The target is the archaeal 50S ribosomal protein L14e.

Target sequence: MTAIETGRVCIKTRGRNAGKYCIITETIDDNYVTITGPKALNKIKTKKCNIDHLALTGKKLDIKDKATEKDVEEAIESANLTDTFKQGLKL

Starting nanobody, numbered sequentially along the chain: QVQLQESGGGLVQAGGSLRLSCAASGSTRPFDLAGWYRQAPGKQREFVAISTDTGSLYAGSVKGRFTISRDNAKNTVYLQMNSLEPEDTAVYYCNVDVGFRSYWGQGTQVTVSA

Backbone model:
Amino acid sequence: MTAIETGRVCIKTRGRNAGKYCIITETIDDNYVTITGPKALNKIKTKKCNIDHLALTGKKLDIKDKATEKDVEEAIESANLTDTFKQGLKL
Amino acid sequence: QVQLQESGGGLVQAGGSLRLSCAASGSTRPFDLAGWYRQAPGKQREFVAISTDTGSLYAGSVKGRFTISRDNAKNTVYLQMNSLEPEDTAVYYCNVDVGFRSYWGQGTQVTVSA
């Protein structure tokens, strides 16, 4: 199991979304993954993201590949991370 | 059962340095996430630094002055605080995640005098 996998909790490190948490929902290739905030929690839409723009955490949610934003939101709530995702970090 | 022991706080003059330590006992696993937060009187607790699998992230107000590090063999996370300013005065808390559990220290007071 690698650190880059579906369900991995990450923190964006670049751009206007820096400091926000997100979840990997799909691995694309050696350089890119699909992530979501999801949008309802922190305005990060499901999108392709360069792995170099992510700080990987040790936390992993139990979700399936290509999980919907609603499925991801429910997993975050079940893990008691909703406030963490809404608040993010002030970088 | 994980227990956290914080140390290294105290009184220091502006421009000085302190090193905070947070040692975990009762776990043989490395921290999944480790960090420091602080709370000044009358203010909300704020993020200071975290150590992730791919590096460290810092609050803008401490970047360049503070360094988070960890020693996995000792289950200990550190915060090296340099160039301290009176605005850094706060109770500093360590927070670590091991498995699916999050643990908080009781806090250590840092006071920076002019």
């Amino acid at each position: 199991m690698t650190a880059i996998e579906t369900g991995r909790v990450c923190i964006k490190t670049r751009g206007r979304n820096a400091g926000k948490y997100c979840i990997i929902t799909e691995t694309i290739d050696d350089n890119y993954v699909t992530i979501t905030g999801p949008k309802a929690l922190n305005k990060i839409k499901t999108k392709k993201c360069n792995i170099d723009h992510l700080a990987l955490t040790g936390k992993k949610l139990d979700i399936k590949d290509k999980a919907t934003e609603k499925d991801v939101e429910e997993a975050i709530e079940s893990a008691n991370l909703t406030d963490t995702f809404k608040q993010g970090l002030k970088l | 059962q994980v227990q956290l022991q914080e140390s290294g706080g105290g009184l220091v003059q502006a421009g000085g340095s302190l090193r905070l330590s947070c040692a975990a006992s009762g776990s043989t696993r490395p921290f999944d996430l480790a960090g420091w937060y602080r709370q000044a009187p009358g203010k909300q607790r704020e993020f200071v630094a975290i150590s992730t699998d791919t590096g460290s992230l810092y609050a803008g107000s401490v970047k360049g002055r503070f360094t988070i590090s960890r020693d996995n063999a000792k289950n200990t996370v550190y915060l090296q605080m340099n160039s301290l300013e009176p605005e850094d005065t706060a109770v500093y808390y360590c927070n670590v995640d091991v498995g699916f559990r999050s643990y908080w220290g009781q806090g250590t007071q840092v006071t920076v005098s002019a």

The structures and the effects on binding described here all come from computer prediction, not from measurement.

## D53K/F100W

The binder's D53, in CDR2, shares a backbone hydrogen bond with target L56, and its F100, in CDR3, grazes target K60. Does D53K/F100W make this a better binder?

No, it is predicted to be a far worse one, and the starting design remains the incumbent, the best so far. The variant cannot be placed reliably on the target, and neither change can be singled out as the cause.

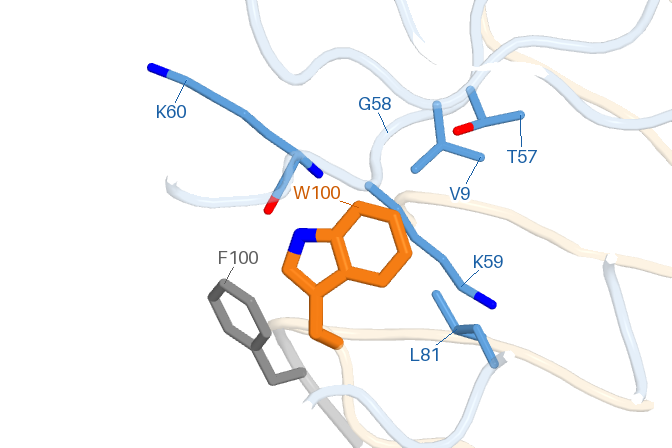
F100W, overlaid on the earlier pose, with the old side chain gray, the new one orange and target residues, including K59, K60 and L81, blue. These views use one predicted model apiece and draw its polar contacts as dashes; the text counts only contacts that most of the models share.

## V98I/F100W

Binder V98, also in CDR3, has no lasting contact with the target, while F100 only brushes target K60. In your view, does V98I/F100W make the binder stick better?

Yes, it improves predicted binding, and both changes enter the incumbent. I98 still makes no steady contact, W100 lightly touches target K59 and A79, and the backbone of binder G99 gains a hydrogen bond to K59. The larger side chains may settle the loop between them against the target, though the credit cannot be divided.

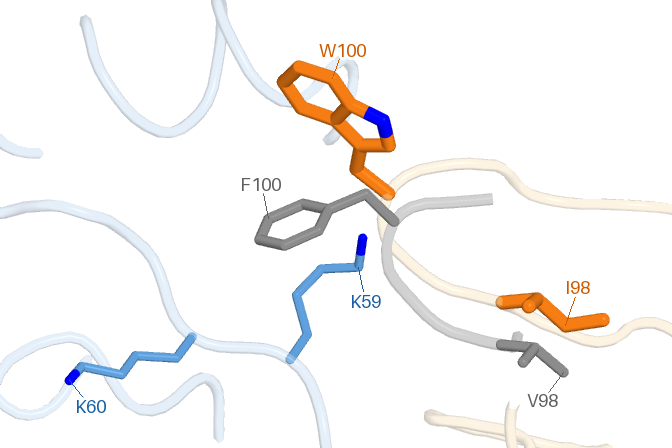
V98I/F100W with target K59 and K60.

## S56T

Binder S56 lies in CDR2 and makes no steady target contact. What is the expected binding outcome of S56T?

Probably greatly diminished binding, so the incumbent stays. No dependable pose emerges, and the contacts do not explain why one added methyl group matters so much.

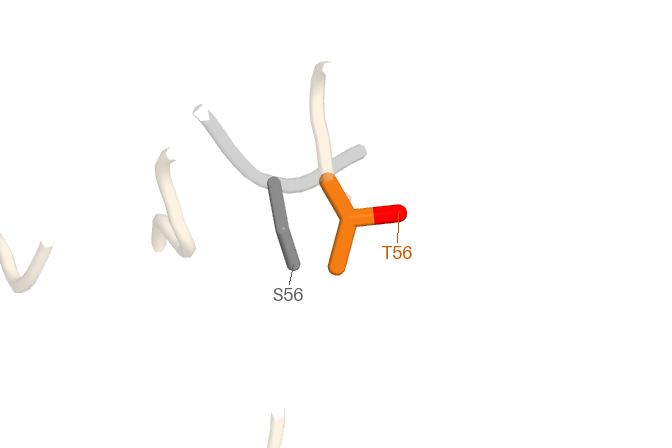
S56T, with no target residue near enough to draw.

## F31I/S56T

Like S56, the binder's F31 in CDR1 has no regular partner on the target. Suppose someone swaps in F31I/S56T. Is that an upgrade for binding?

No, it is a large predicted downgrade, and the pair is dropped. The binder's placement is again uncertain, so a smaller, branched side chain at 31 does not rescue S56T.

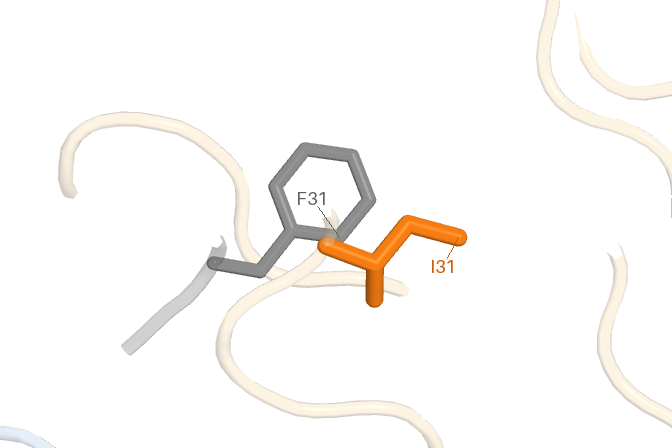
F31I, with no target residue within drawing range.

## T28N/F31I

Binder T28 and F31 both sit in CDR1 without consistently touching the target. Does T28N/F31I make a better binder?

No, the prediction is for a much worse one, and the incumbent holds. Neither new residue engages the target, but the hydrogen bond from binder G99 to target K59 disappears. CDR1 may therefore influence how the neighbouring CDR3 sits.

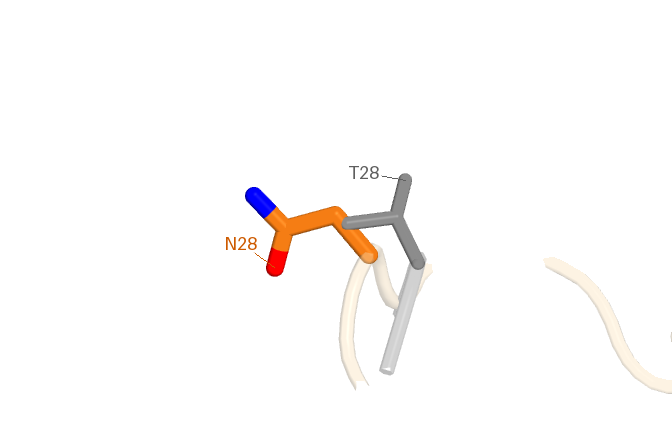
T28N, with no target residue close enough to show.

## F31I/D53P/S56T

In the incumbent, D53 rests against target T2 and hydrogen-bonds to it, besides making its backbone bond to target L56. Binder F31 and S56 have no steady contacts. Would you expect F31I/D53P/S56T to make the binder stick better?

Yes, computed binding improves greatly, and all three changes are carried forward. P53 lies against target T2 and T57, while binder I31 and T56 remain without stable partners. Binder D32 gains a salt bridge to target K59 and trades its backbone-to-backbone bond with target G58 for a side-chain bond to that backbone. Binder T52 gains a hydrogen bond to the backbone of target L56, and binder G99 loses its bond to K59.

This variant differs from F31I/S56T only by D53P, so proline makes the difference in this background. Its ring restricts the backbone and may hold CDR2 in a shape that fits the target. Whether it would help alone is untested.

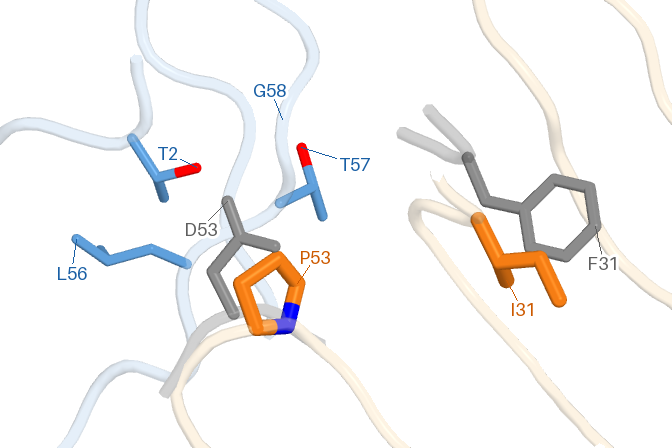
D53P and F31I with target T2, L56, T57 and G58.

## D32L/L57F

Binder D32 now leans on target T57 and G58, bonds to the G58 backbone and pairs with K59. Binder L57, in CDR2, nestles against target I11, T13 and L91. What binding outcome should we expect from D32L/L57F?

Probably much weaker binding, and neither change is kept. There is no trustworthy pose to inspect. Leucine cannot reproduce aspartate's polar bonds, and phenylalanine may crowd the patch that leucine fills, so either could be responsible.

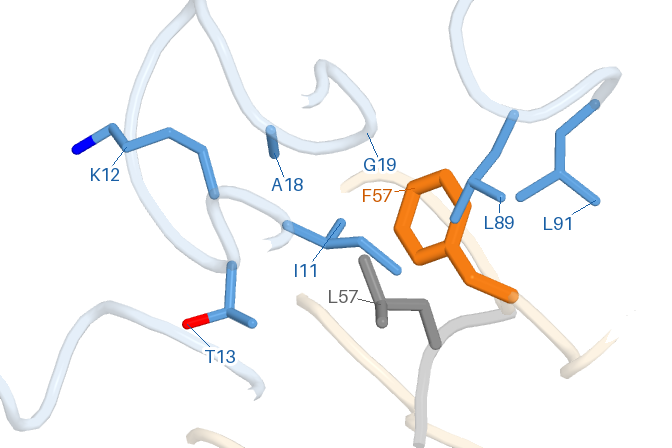
L57F among target residues including I11, T13, L89 and L91.

## W100D

The incumbent's W100 has settled against target K59, K60, L61 and A79. Suppose W100D puts an acid beside those lysines. Is that an upgrade?

No, it is modelled as a severe downgrade, and tryptophan stays. D100 finds no steady contact. Although binder T52 now touches target L56, the D32 salt bridge is lost, binder L33 leaves target T57, and binder L57 leaves target I11. Lysines have long hydrocarbon stems as well as charged tips, and this patch appears to favor a broad nonpolar surface over a small opposite charge.

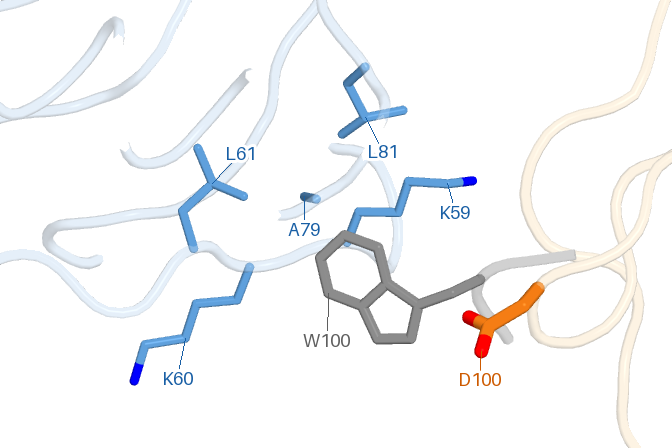
W100D with target K59, K60, L61, A79 and L81.

## D32R/Y58F/D97P

Binder D32 and, in CDR3, D97 both form salt bridges with target K59, and D32 also contacts target T57 and G58. Binder Y58, in CDR2, just reaches target L91. Does D32R/Y58F/D97P give a better binder?

No, a far worse one by prediction, leaving the incumbent in place. No convincing complex forms. Removing both acids and bringing a positive charge near K59 is a plausible cause, though the proline or the lost tyrosine hydroxyl could contribute.

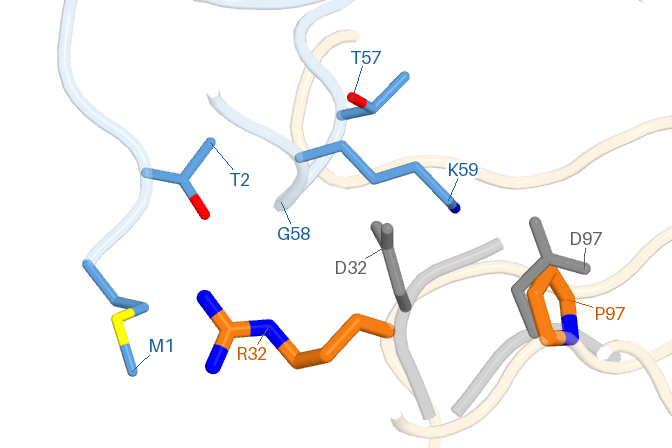
D32R and D97P, overlaid on the earlier pose, with target M1, T2, T57, G58 and K59.

## R29S

Binder R29 is a CDR1 residue with no persistent target contact. What is your view: does R29S help the binder stick?

Yes, predicted binding improves, and S29 joins the incumbent. Serine makes no steady contact either, so direct interactions do not explain the gain. Shedding a positive charge may help in approaching a site that carries lysines, but that is conjecture.

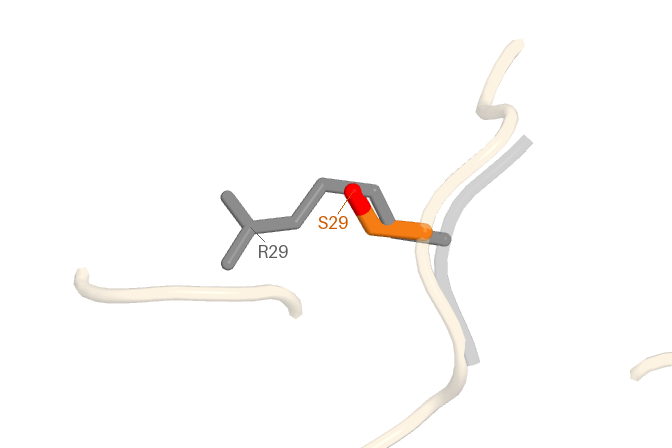
R29S, with no target residue near enough to appear.

## L33F/W100F

Binder L33, in CDR1, presses on target T57, and W100 now spans target K59, K60, L61, A79 and L81. What is the expected result of L33F/W100F?

Probably sharply reduced binding, so the incumbent is unchanged. The variant has no reliable placement. Both positions stay hydrophobic, which suggests that shape matters: a ring may be too bulky at 33, or phenylalanine too small at 100.

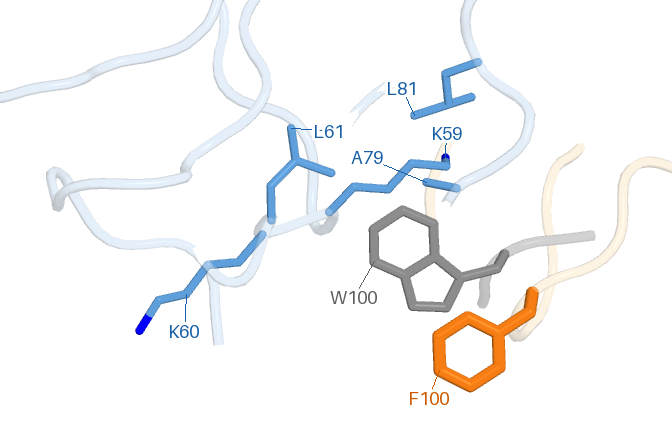
W100F, overlaid on the earlier pose, with target K59, K60, L61, A79 and L81.

## D32Y

Binder D32 still touches target T57, bonds to the G58 backbone and pairs with K59. Suppose D32Y is the only change. Is binding upgraded?

No, it is heavily downgraded in the prediction, and aspartate is retained. The pose becomes uncertain. Tyrosine can hydrogen-bond, but it lacks the charge and is probably too large to take aspartate's place.

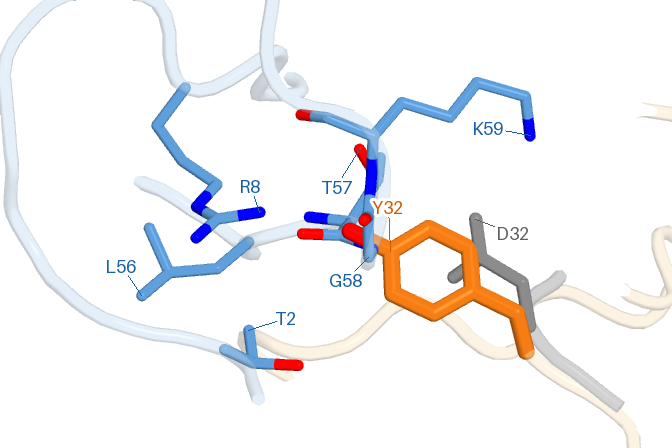
D32Y, overlaid on the earlier pose, with target residues including T57, G58 and K59.

## D97Y

Binder D97 lies against target K59 and forms a salt bridge with it. Does D97Y make this a better binder?

No, it is predicted to be a worse one and is set aside. Y97 only skims target T84. Binder D32 loses its own salt bridge and its contact with target T57, while W100 gains T57 and gives up target K60. D97 may thus help position K59 for the rest of the interface, although the predicted penalty is milder than for tyrosine at 32.

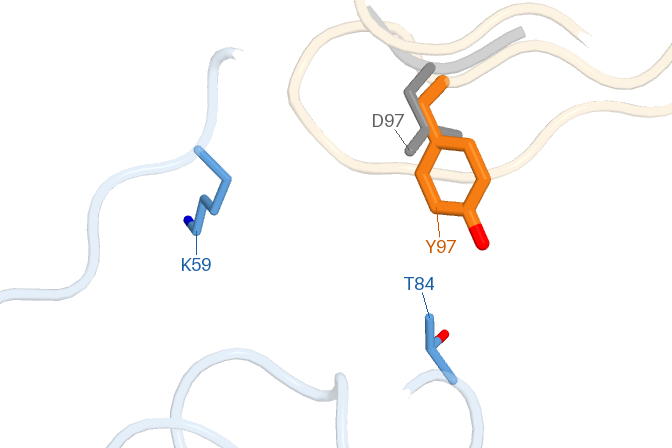
D97Y with target K59 and T84.

## D32A

Binder D32 engages target T57, G58 and K59, and alanine trims its side chain to a methyl group. Do you think D32A makes the binder stick better?

No, computed binding is far worse, and the incumbent stands. No well-defined pose remains. Since both a small and a large replacement fail, the likely common cause is loss of the carboxylate that links the G58 backbone and K59.

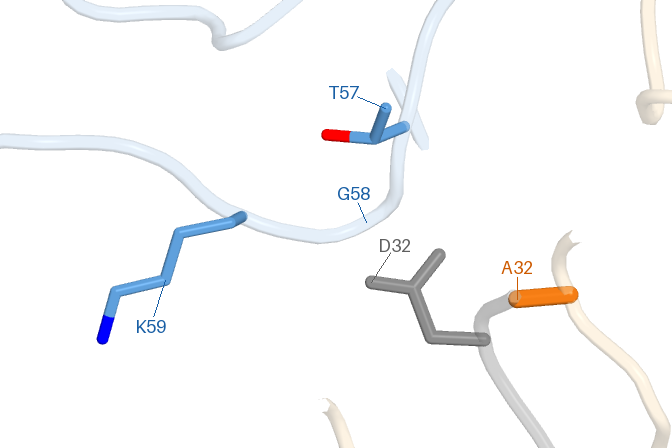
D32A with target T57, G58 and K59.

## L33Y

Binder L33 sits against target T57, next to the aspartate at 32. What outcome do you expect from L33Y?

Probably a steep fall in binding, so leucine stays. The binder cannot be positioned with confidence. An aromatic ring may not fit here, a reading that also suits L33F/W100F.

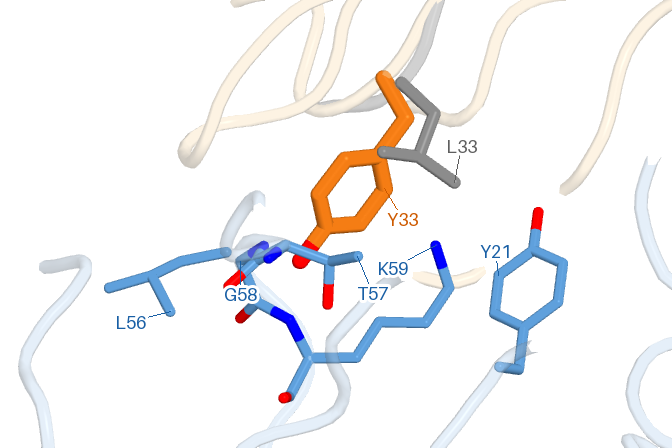
L33Y, overlaid on the earlier pose, with target Y21 and L56 through K59.

## P53R/W100L

Binder P53 rests on target T2 and T57, while W100 covers target K59 through L61, A79 and L81. Suppose someone introduces P53R/W100L. Would that be an upgrade?

No, a major downgrade is predicted, and both changes are discarded. No credible pose results. Arginine gives up proline's rigidity and adds positive charge, while leucine offers less surface than tryptophan. Either may matter, and this variant cannot separate them.

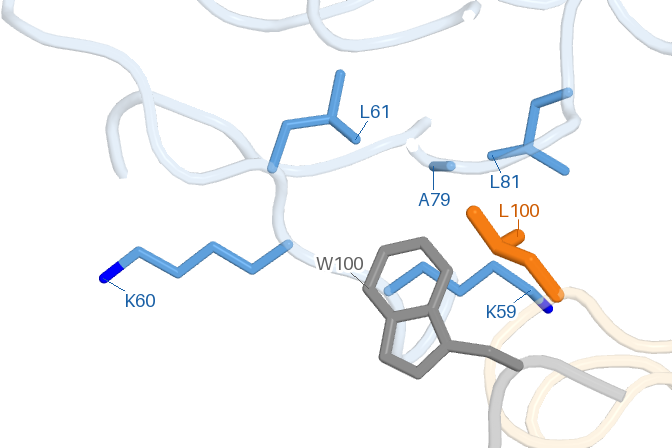
W100L, overlaid on the earlier pose, with target K59, K60, L61, A79 and L81.

## L57Q

Binder L57 fits against target I11, T13 and L91. Does L57Q make a better binder?

No, it is expected to make a much worse one, and the incumbent remains. The complex is no longer predicted with confidence. Glutamine is close to leucine in size, so its polar amide is probably a poor match for this largely nonpolar patch.

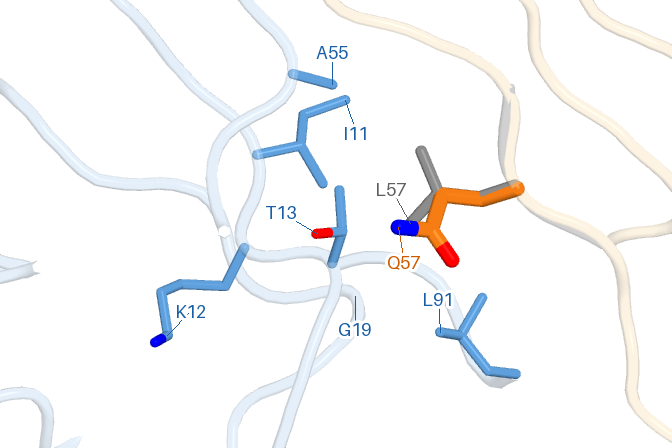
L57Q, overlaid on the earlier pose, with target residues including I11, T13 and L91.

## What the predictions favor

The best design overall carries R29S/F31I/D53P/S56T/V98I/F100W. It has a confidently modelled interface and is predicted to bind far better than the start.

Final sequence: QVQLQESGGGLVQAGGSLRLSCAASGSTSPIDLAGWYRQAPGKQREFVAISTPTGTLYAGSVKGRFTISRDNAKNTVYLQMNSLEPEDTAVYYCNVDIGWRSYWGQGTQVTVSA

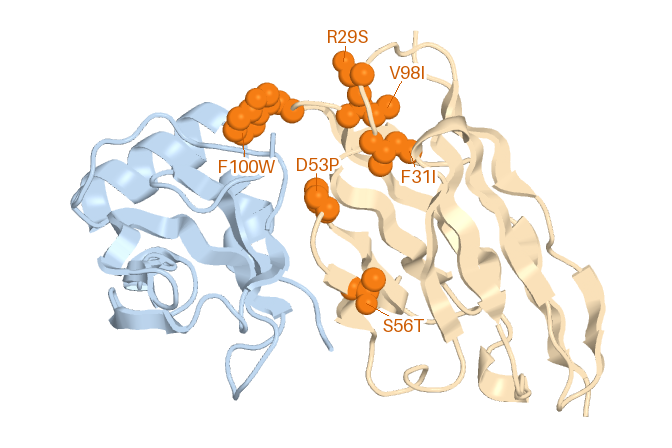
The whole final complex, with the target pale blue, the binder pale orange and side chains that differ from the start as orange spheres.

The predictions favor a binder that grips the target's stretch from A55 to L61. Aspartates at binder positions 32 and 97 pair with target K59, with D32 also bonding to the G58 backbone. Binder T52 and T54, never varied here, hydrogen-bond to the backbone of target L56, and proline is favored between them.

Nonpolar contacts surround this polar centre. The predictions favor a broad tryptophan at binder position 100, over the target's lysine stems and L61, A79 and L81, and leucines at 33 and 57. Binder F47 and I50, also unvaried, cover target L89, with F47 reaching L91. Away from the contacts, serine is preferred to arginine at 29.

In the binder, the predictions argue against removing either aspartate, putting an aromatic ring at 33 or making 57 polar. Every variant with a positive charge at 53 or a replacement for W100 also fares poorly, though most carry other changes. Even positions without contacts need care: F31I/S56T is predicted to be very harmful with aspartate at 53, yet is accommodated alongside proline.